Design review of a minibinder for the DUF6924 domain-containing protein of Gordonia polyisoprenivorans

Target sequence: MRNLDVENEGIPAVVRTDFTANETWHQVKDLITEGAEDDLAALDDDPPELFIFVDDREYNGATTDELRHAVPDGVYQAVVFAADATTFSSPERDIVAVHIRTGQTLRLLPELAFVMSNNLFQGNLGFDEMMEFSTDGIYR

Starting binder, 78 residues: RRRERRRRRLQLLMIRLGPPNPPLLRYLFRAIMLDDVTAEDIEEVVEEYKKEYGDVDEEEAAEIVEEVVEVLEEVDEE

Predicted complex (target, then binder):
């Protein structure tokens, strides 16, 4: 599995790991992007590129551990996200966050990817705290 | 839910205030999320913080409390 094409800190990847439905992948990207745009509007900020969406069949069926280790050495990233088979079958389209440093995982609503990744990157909240605040195993 | 709206709004506040966030802000956030603390309880939570962690910069603390209370009141109006 080749390394994810991510650069420096602050712009996490969202990796497609299920290739059964292109329309579902587009819906997931829209939910993530719309949530981030709503948050940036509330911050009165112009969006740069918010996420690197990775749509490469090489990652089909990739595990969270494989994705965590696909982040290049020397690149500091707090989290990588995956849209997995559960994302594709779930009405809520919940994605999974993989904490790169520890390998812990937490599912989340796609519209919360921005606030999660940014507070982790800024050091405002810990991944274990976000897990602690989650109900039913999904960060909402 | 109110809890979910509070969480998102408070997380946006933490991003807006930028790093590093004051330890009091994180303490208040945890109290709200874990103990369902309301706007009217915030002063008591600040006193608990002082007992555990000592004196605070009162001007900074007042600004943090004002911001947090505004968030909680705005969510309650929705």
């Amino acid at each position: 599995m080749r390394n994810l094409d991510v650069e420096n800190e602050g712009i996490p990847a969202v990796v497609r790991t299920d290739f059964t439905a292109n329309e579902t992948w587009h819906q997931v990207k829209d939910l993530i992007t719309e949530g981030a745009e709503d948050d940036l509007a509330a911050l009165d900020d112009d969006p740069p590129e918010l996420f690197i969406f990775v749509d490469d069949r090489e990652y089909n069926g990739a595990t969270t551990d494989e994705l965590r280790h696909a982040v290049p050495d020397g690149v500091y990233q707090a989290v990588v996200f995956a849209a997995d088979a559960t994302t594709f079958s779930s009405p809520e389209r919940d994605i999974v966050a993989v904490h790169i440093r520890t390998g812990q995982t937490l599912r989340l609503l796609p519209e919360l990817a921005f606030v999660m990744s940014n507070n982790l990157f800024q050091g405002n909240l810990g991944f274990d705290e976000m897990m602690e605040f989650s109900t039913d195993g999904i960060y909402r | 839910r109110r809890r979910e709206r509070r969480r998102r709004r408070l997380q946006l506040l933490m991003i807006r205030l930028g790093p590093p966030n004051p330890p009091l802000l994180r303490y208040l956030f945890r109290a709200i999320m874990l103990d369902d603390v309301t706007a009217e309880d915030i002063e008591e939570v600040v006193e608990e913080y002082k007992k555990e962690y000592g004196d605070v910069d009162e001007e900074e603390a007042a600004e943090i409390v004002e911001e947090v209370v505004e968030v909680l009141e705005e969510v309650d109006e929705e």

The site on the target was largely helical. It combined hydrophobic residues (Leu43, Leu112, Val115, Leu125, Phe133) with acidic ones (Asp39, Glu129, Glu132), along with Asn119, Asn124, Tyr139 and Arg140. The binder's first helix ran from the target's Arg140 past Val115 to Asn124, while its second helix faced Glu129, Glu132 and Phe133.

All structures here were modeled, and every effect on binding is a prediction drawn from them, not a measurement. Each mutant was made from, and compared with, the working design, meaning the best binder up to that point.

Mutant 1. Swapping arginine 8 to lysine, arginine 30 to leucine and leucine 34 to phenylalanine reduced predicted affinity for the target. In the first helix, Lys8 kept the salt bridge to the target's Asp39 and the contact with Leu112, but lost arginine's hydrogen bond to the Gly35 backbone. In the second helix, Leu30 gave up the salt bridges to the target's Glu129 and Glu132 and only grazed Glu129, while Phe34 met the same residues as leucine had. The lost polar contacts were a plausible cause, though no swap was tested alone.

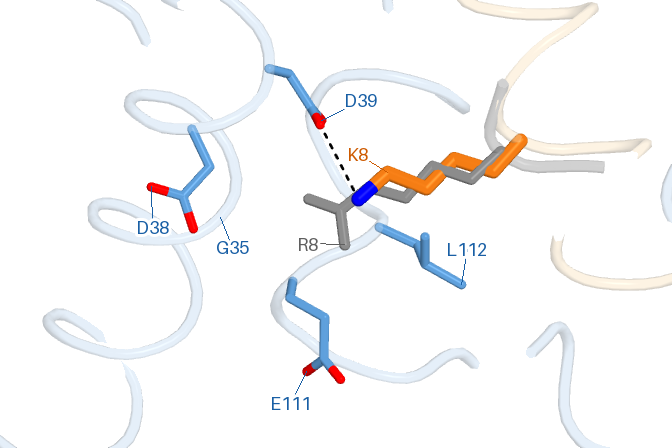
Arginine 8 to lysine, with the old side chain in gray, the new one in orange and target residues, including Gly35, Asp39 and Leu112, in blue. Only one of the repeated predictions is pictured each time, with dashes for its possible hydrogen bonds; some don't hold up in repeat predictions, and the text doesn't count them.

Mutant 2. Given arginine 8 to phenylalanine, phenylalanine 29 to tyrosine and arginine 30 to glutamine, the binder was expected to bind far worse. The model could not place it reliably, so there were no new contacts to read. The swaps removed positive charges that had paired with the target's Asp39, Glu129 and Glu132, and added a hydroxyl to a ring that had rested on its Leu125 and Phe133. Any of these could have contributed.

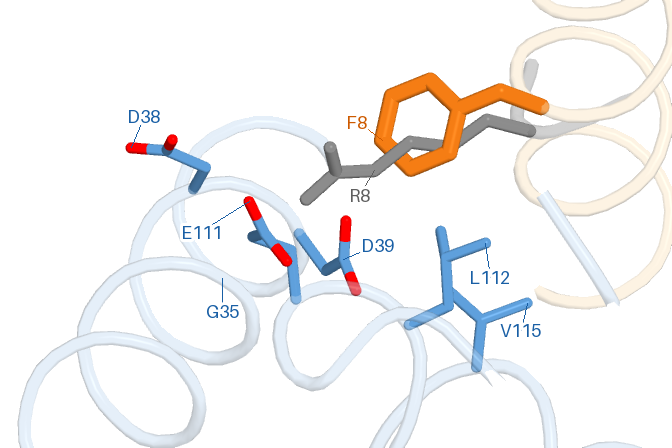
Arginine 8 to phenylalanine, shown with the target's Gly35, Asp39, Leu112 and Val115.

Mutant 3. According to the model, proline 22 to arginine decreased binding. Neither residue, in the loop between the first two helices, made lasting contact with the target, and the only change was a new contact between the binder's Arg7 and the target's Arg140. Proline may have helped to shape the loop, but the contacts did not explain the result.

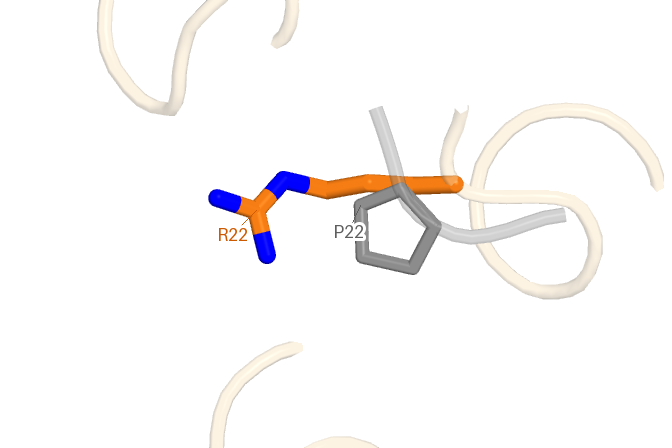
Proline 22 to arginine, with no target residue near enough to be drawn.

Mutant 4. The combination of leucine 12 to valine, methionine 33 to isoleucine and threonine 38 to glutamate enhanced predicted affinity. Val12, in the first helix, stayed against the target's Asp39 and Leu43 but no longer reached Val115. Ile33, in the second, sat on the target's Phe133 as methionine had, and loop position 38 remained off the interface. Compact, branched side chains may have fitted with less loss of freedom, but the contacts showed no clear cause and no single swap could be credited. All three were carried into the working design.

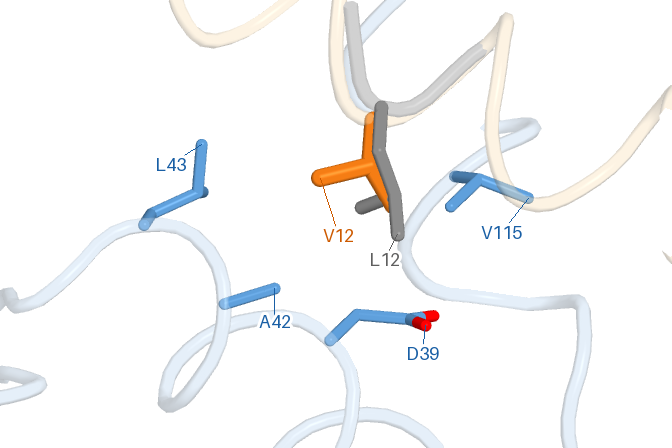
Leucine 12 to valine, shown with the target's Asp39, Ala42, Leu43 and Val115.

Mutant 5. With asparagine 21 changed to threonine, the binder was predicted to bind the target worse. In the working design, this loop asparagine simply lay against the target's Asn124. Threonine kept that contact and added a hydrogen bond, and the binder's Arg26 gained one to the Asn124 backbone. The extra bonds did not translate into a better design, and the contacts left the loss unexplained.

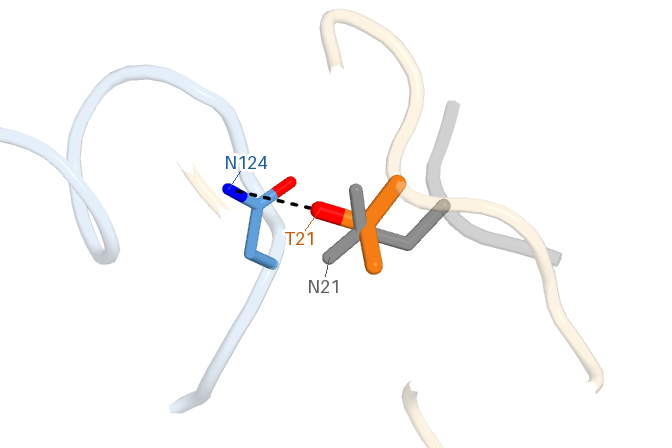
Asparagine 21 to threonine, shown with the target's Asn124.

Mutant 6. In the model, glutamate 4 to lysine decreased binding by a large margin. Both side chains, near the start of the first helix, lay against the target's Arg140, and the binder's Arg8 picked up a contact with the target's Glu111. The likely problem was charge: lysine put a positive group beside Arg140, in a stretch of the binder already crowded with arginines.

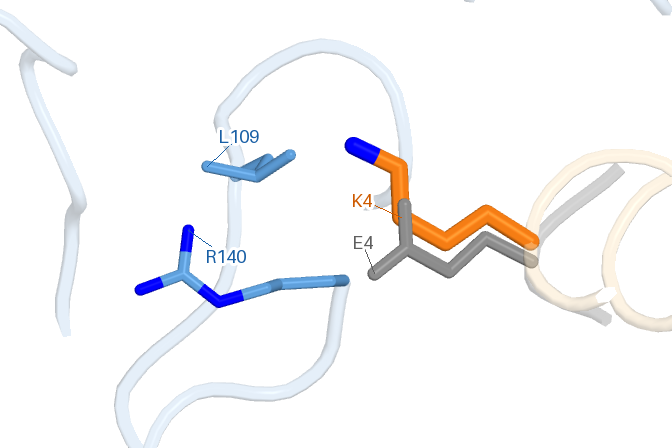
Glutamate 4 to lysine, shown with the target's Leu109 and Arg140.

Mutant 7. The arginine 7 to lysine swap enhanced predicted affinity and joined the working design. Lys7, in the first helix, kept the hydrogen bonds to the backbone of the target's Phe133 and Arg140 and still leaned on Tyr139, but it no longer packed against Phe133. A compact amine may have suited these backbone oxygens better than arginine's broad guanidinium group, although no new contact accounted for the gain.

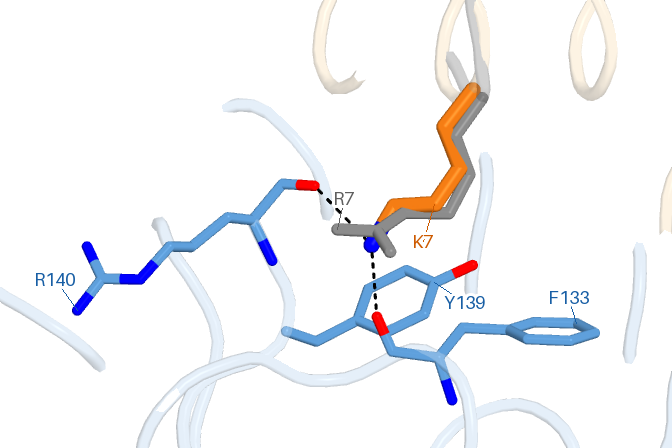
Arginine 7 to lysine, shown with the target's Phe133, Tyr139 and Arg140.

Mutant 8. Given glutamine 11 to glutamate, proline 20 to leucine and valine 71 to isoleucine, the binder was expected to bind worse. Glu11, in the first helix, kept its hydrogen bonds to the target's Tyr139 and, through its backbone, Asn119. It still touched Val115 but lost Leu125. Position 20 in the loop and position 71 in the fourth helix stayed clear of the target. Elsewhere, the binder's Lys7, Ile15 and Pro19 lost contacts with the target's Phe133, Asn119 and Gln122, respectively, suggesting a looser fit that could not be traced to one swap.

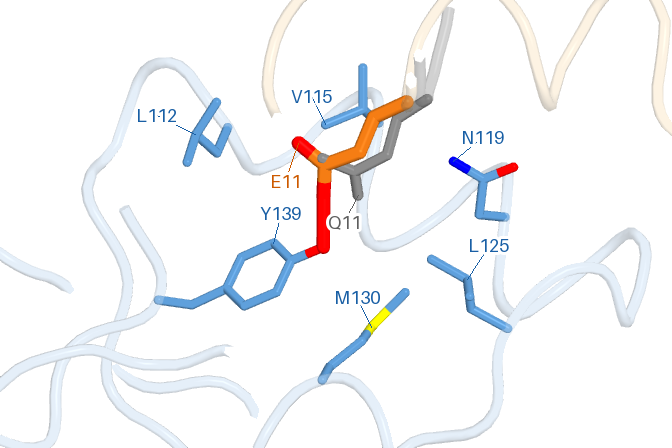
Glutamine 11 to glutamate, shown with the target's Val115, Asn119, Leu125 and Tyr139.

Mutant 9. According to the model, glutamate 77 to alanine left binding essentially unaffected. The residue lay at the far end of the fourth helix and had no stable contact with the target in either form, so its charge appeared dispensable.

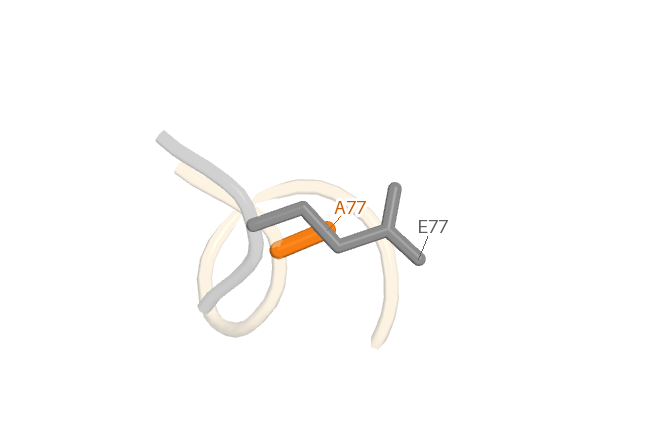
Glutamate 77 to alanine, with no target residue within drawing range.

Mutant 10. Swapping glutamine 11 to aspartate, phenylalanine 29 to arginine and arginine 30 to lysine reduced predicted affinity. The shorter Asp11 kept its hydrogen bonds but stopped packing on the target's Leu125 and Tyr139. Arg29 still lay on the target's Leu125 and Phe133 and added a hydrogen bond to Tyr139, at the price of placing a charge on a hydrophobic patch. Lys30, although positive, rested on the target's Phe133 instead of pairing with Glu129 and Glu132. The binder's Lys7 also lost its bond to Phe133. Each swap had a plausible cost, and they could not be separated.

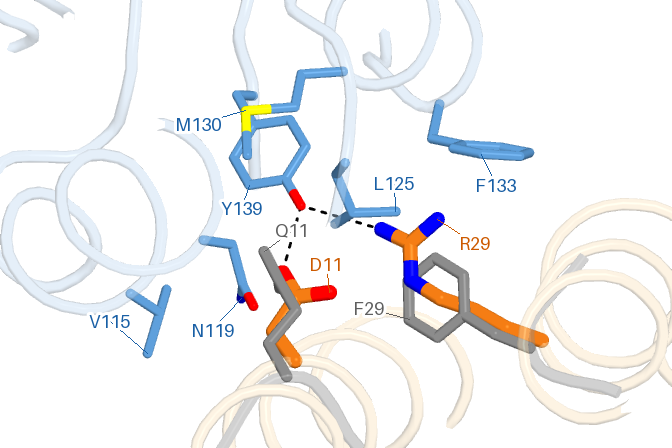
Glutamine 11 to aspartate and phenylalanine 29 to arginine, shown with the target's Val115, Asn119, Leu125, Phe133 and Tyr139.

Mutant 11. With glutamate 4 to aspartate, proline 22 to arginine and aspartate 36 to glycine, the binder was predicted to bind about as well as before. Asp4 kept a negative charge against the target's Arg140, and the loop swaps made no lasting contact. The binder's Arg3 gained a hydrogen bond to the target's Phe133 backbone, while Ile15 lost the target's Leu43 and Asn21 lost its Asn124. Arg22 had been unfavorable in mutant 3, so its effect seemed to depend on the surrounding sequence.

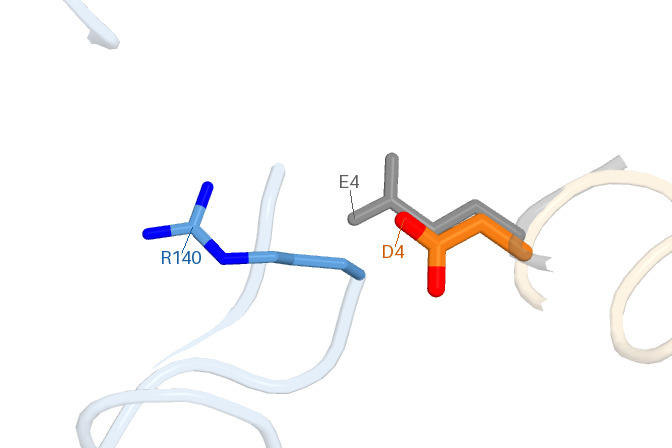
Glutamate 4 to aspartate, shown with the target's Arg140.

Mutant 12. In the model, arginine 8 to histidine, methionine 14 to alanine and arginine 30 to glutamine together decreased binding sharply. His8 touched the target's Leu112 and Val115, but traded the Asp39 salt bridge for a hydrogen bond and lost the bond to Gly35. Ala14, in the first helix, kept its backbone bond to the target's Asn124 but was too small to pack on Asn124 and Leu125. Gln30 offered a hydrogen bond to the target's Glu129 and a contact with Phe133 in place of the salt bridges, and the binder's Phe29 slipped off Phe133. Losing charge pairing and hydrophobic cover together probably explained the size of the drop.

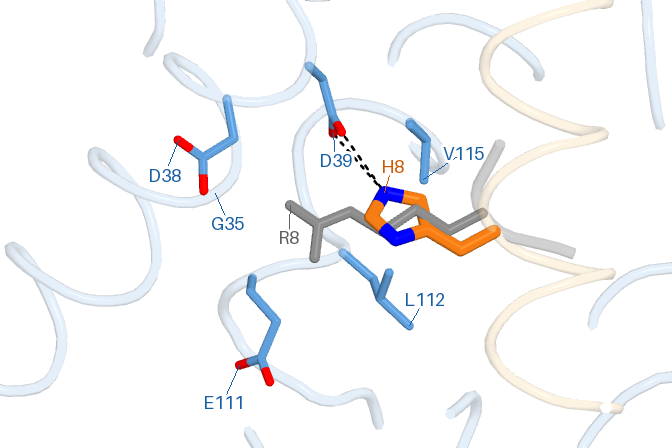
Arginine 8 to histidine, shown with the target's Gly35, Asp39, Leu112 and Val115.

Mutant 13. Alone, the glutamine 11 to glutamate swap was roughly neutral for predicted affinity. Glu11 again kept its hydrogen bonds and lost the target's Leu125. The binder's Lys7 let go of the target's Phe133 and Tyr139, while Arg3 bonded to the Phe133 backbone, perhaps in compensation. Position 11 could therefore tolerate an acid, which pointed to Leu20, Ile71 or the combination as the trouble in mutant 8.

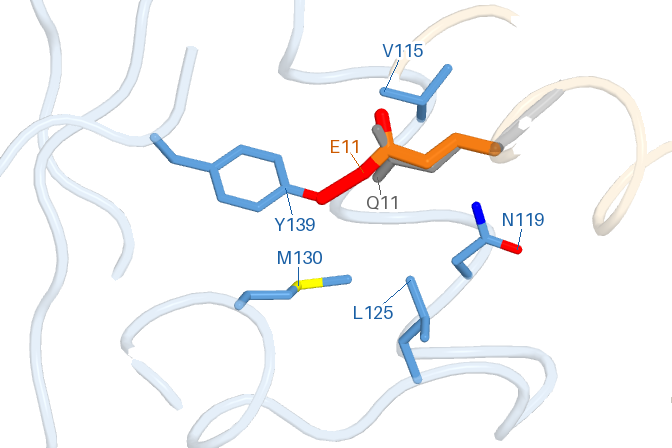
Glutamine 11 to glutamate, shown with the target's Val115, Asn119, Leu125 and Tyr139.

Mutant 14. Given only glutamate 4 to aspartate, the binder was expected to bind much as before. Asp4 stayed against the target's Arg140, and the binder's Arg3 again reached the target's Phe133 backbone. Set beside the lysine of mutant 6, this suggested that charge mattered more than length here.

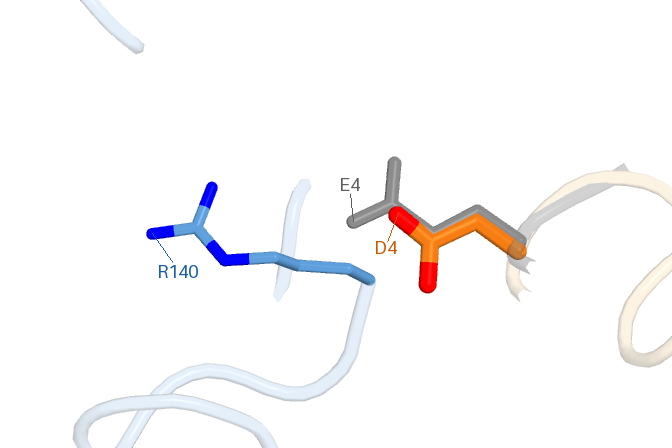
Glutamate 4 to aspartate, shown beside the target's Arg140.

Mutant 15. According to the model, arginine 8 to leucine, valine 12 to leucine and proline 19 to asparagine decreased binding. Leu8 touched only the target's Val115, giving up Gly35, Asp39 and Leu112. Leu12 regained the target's Val115, while Asn19, in the loop, scarcely met the Gln122 that proline had rested on. The binder's Gln11 also lost the target's Leu125, and Arg16 lost its Leu43. Removing the partner of Asp39 was a likely cost, but this mutant also undid a swap from mutant 4, so the cause remained uncertain.

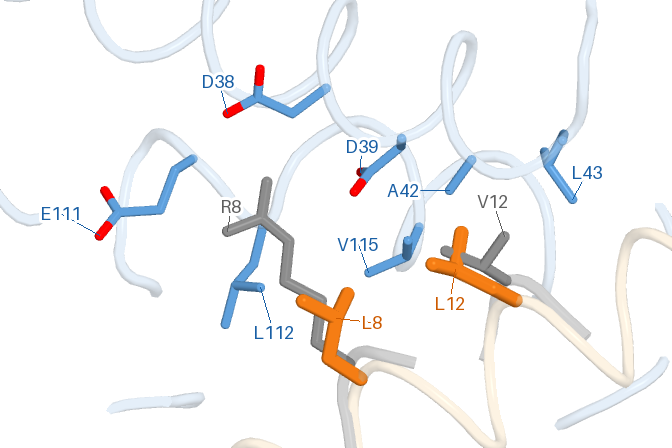
Arginine 8 to leucine and valine 12 to leucine, shown with the target's Asp39, Leu43, Leu112 and Val115.

Mutant 16. The combination of arginine 1 to serine, glutamate 4 to aspartate and proline 19 to glycine was about neutral for predicted affinity. Position 1 stayed off the interface, and Asp4 remained against the target's Arg140. Gly19 replaced proline's packing on the target's Gln122 with a backbone hydrogen bond, apparently an even trade. The binder's Arg3 took over from Lys7 in bonding to the target's Phe133 backbone.

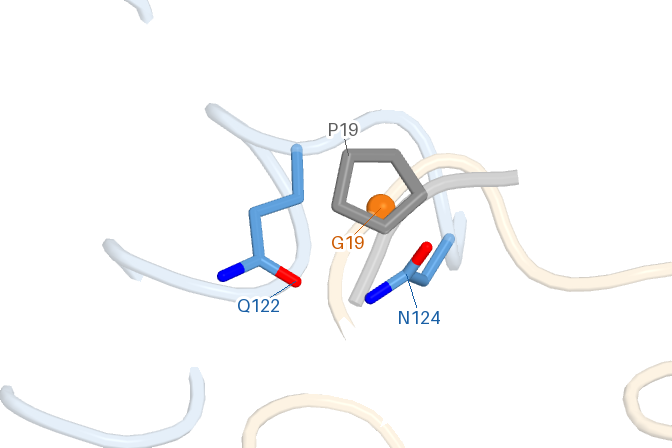
Proline 19 to glycine, shown with the target's Gln122 and Asn124.

The best design was mutant 7, which carried arginine 7 to lysine, leucine 12 to valine, methionine 33 to isoleucine and threonine 38 to glutamate. Its modeled interface was confident, and it was predicted to bind far better than the starting binder.

Final binder: RRRERRKRRLQVLMIRLGPPNPPLLRYLFRAIILDDVEAEDIEEVVEEYKKEYGDVDEEEAAEIVEEVVEVLEEVDEE

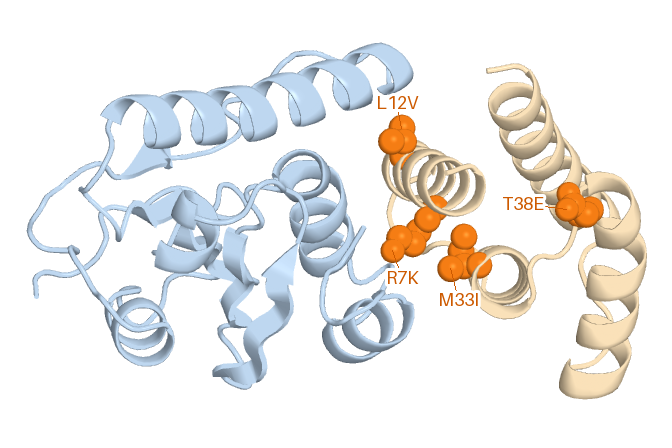
The whole final complex, with the target in pale blue, the binder in pale orange and the side chains that differ from the start as orange spheres.

For this target, the predictions favored a hydrophobic center edged with matched charges. At the center, the binder's Val12 and Ile15 covered the target's Leu43, with Ile15 also reaching Phe114 and Val115. The binder's Met14 and Phe29 covered the target's Leu125, and Phe29, Ile33 and Leu34 gathered around its Phe133. Binder position 11 suited a glutamine or glutamate, long enough to both pack on and hydrogen bond to the target's Tyr139.

At the edges, the predictions favored an acid at binder position 4 beside the target's Arg140, and lysine over arginine at position 7. They also favored arginine at position 8 for the target's Asp39 and Gly35, and at position 30 for its Glu129 and Glu132. Every mutant that replaced either arginine fared worse, even with lysine, although each carried other swaps too. The clearest change to avoid was lysine at position 4, followed by threonine at 21. Shrinking Met14, making Phe29 more polar and replacing the loop prolines at 20 and 22 also looked risky, on less direct or mixed evidence.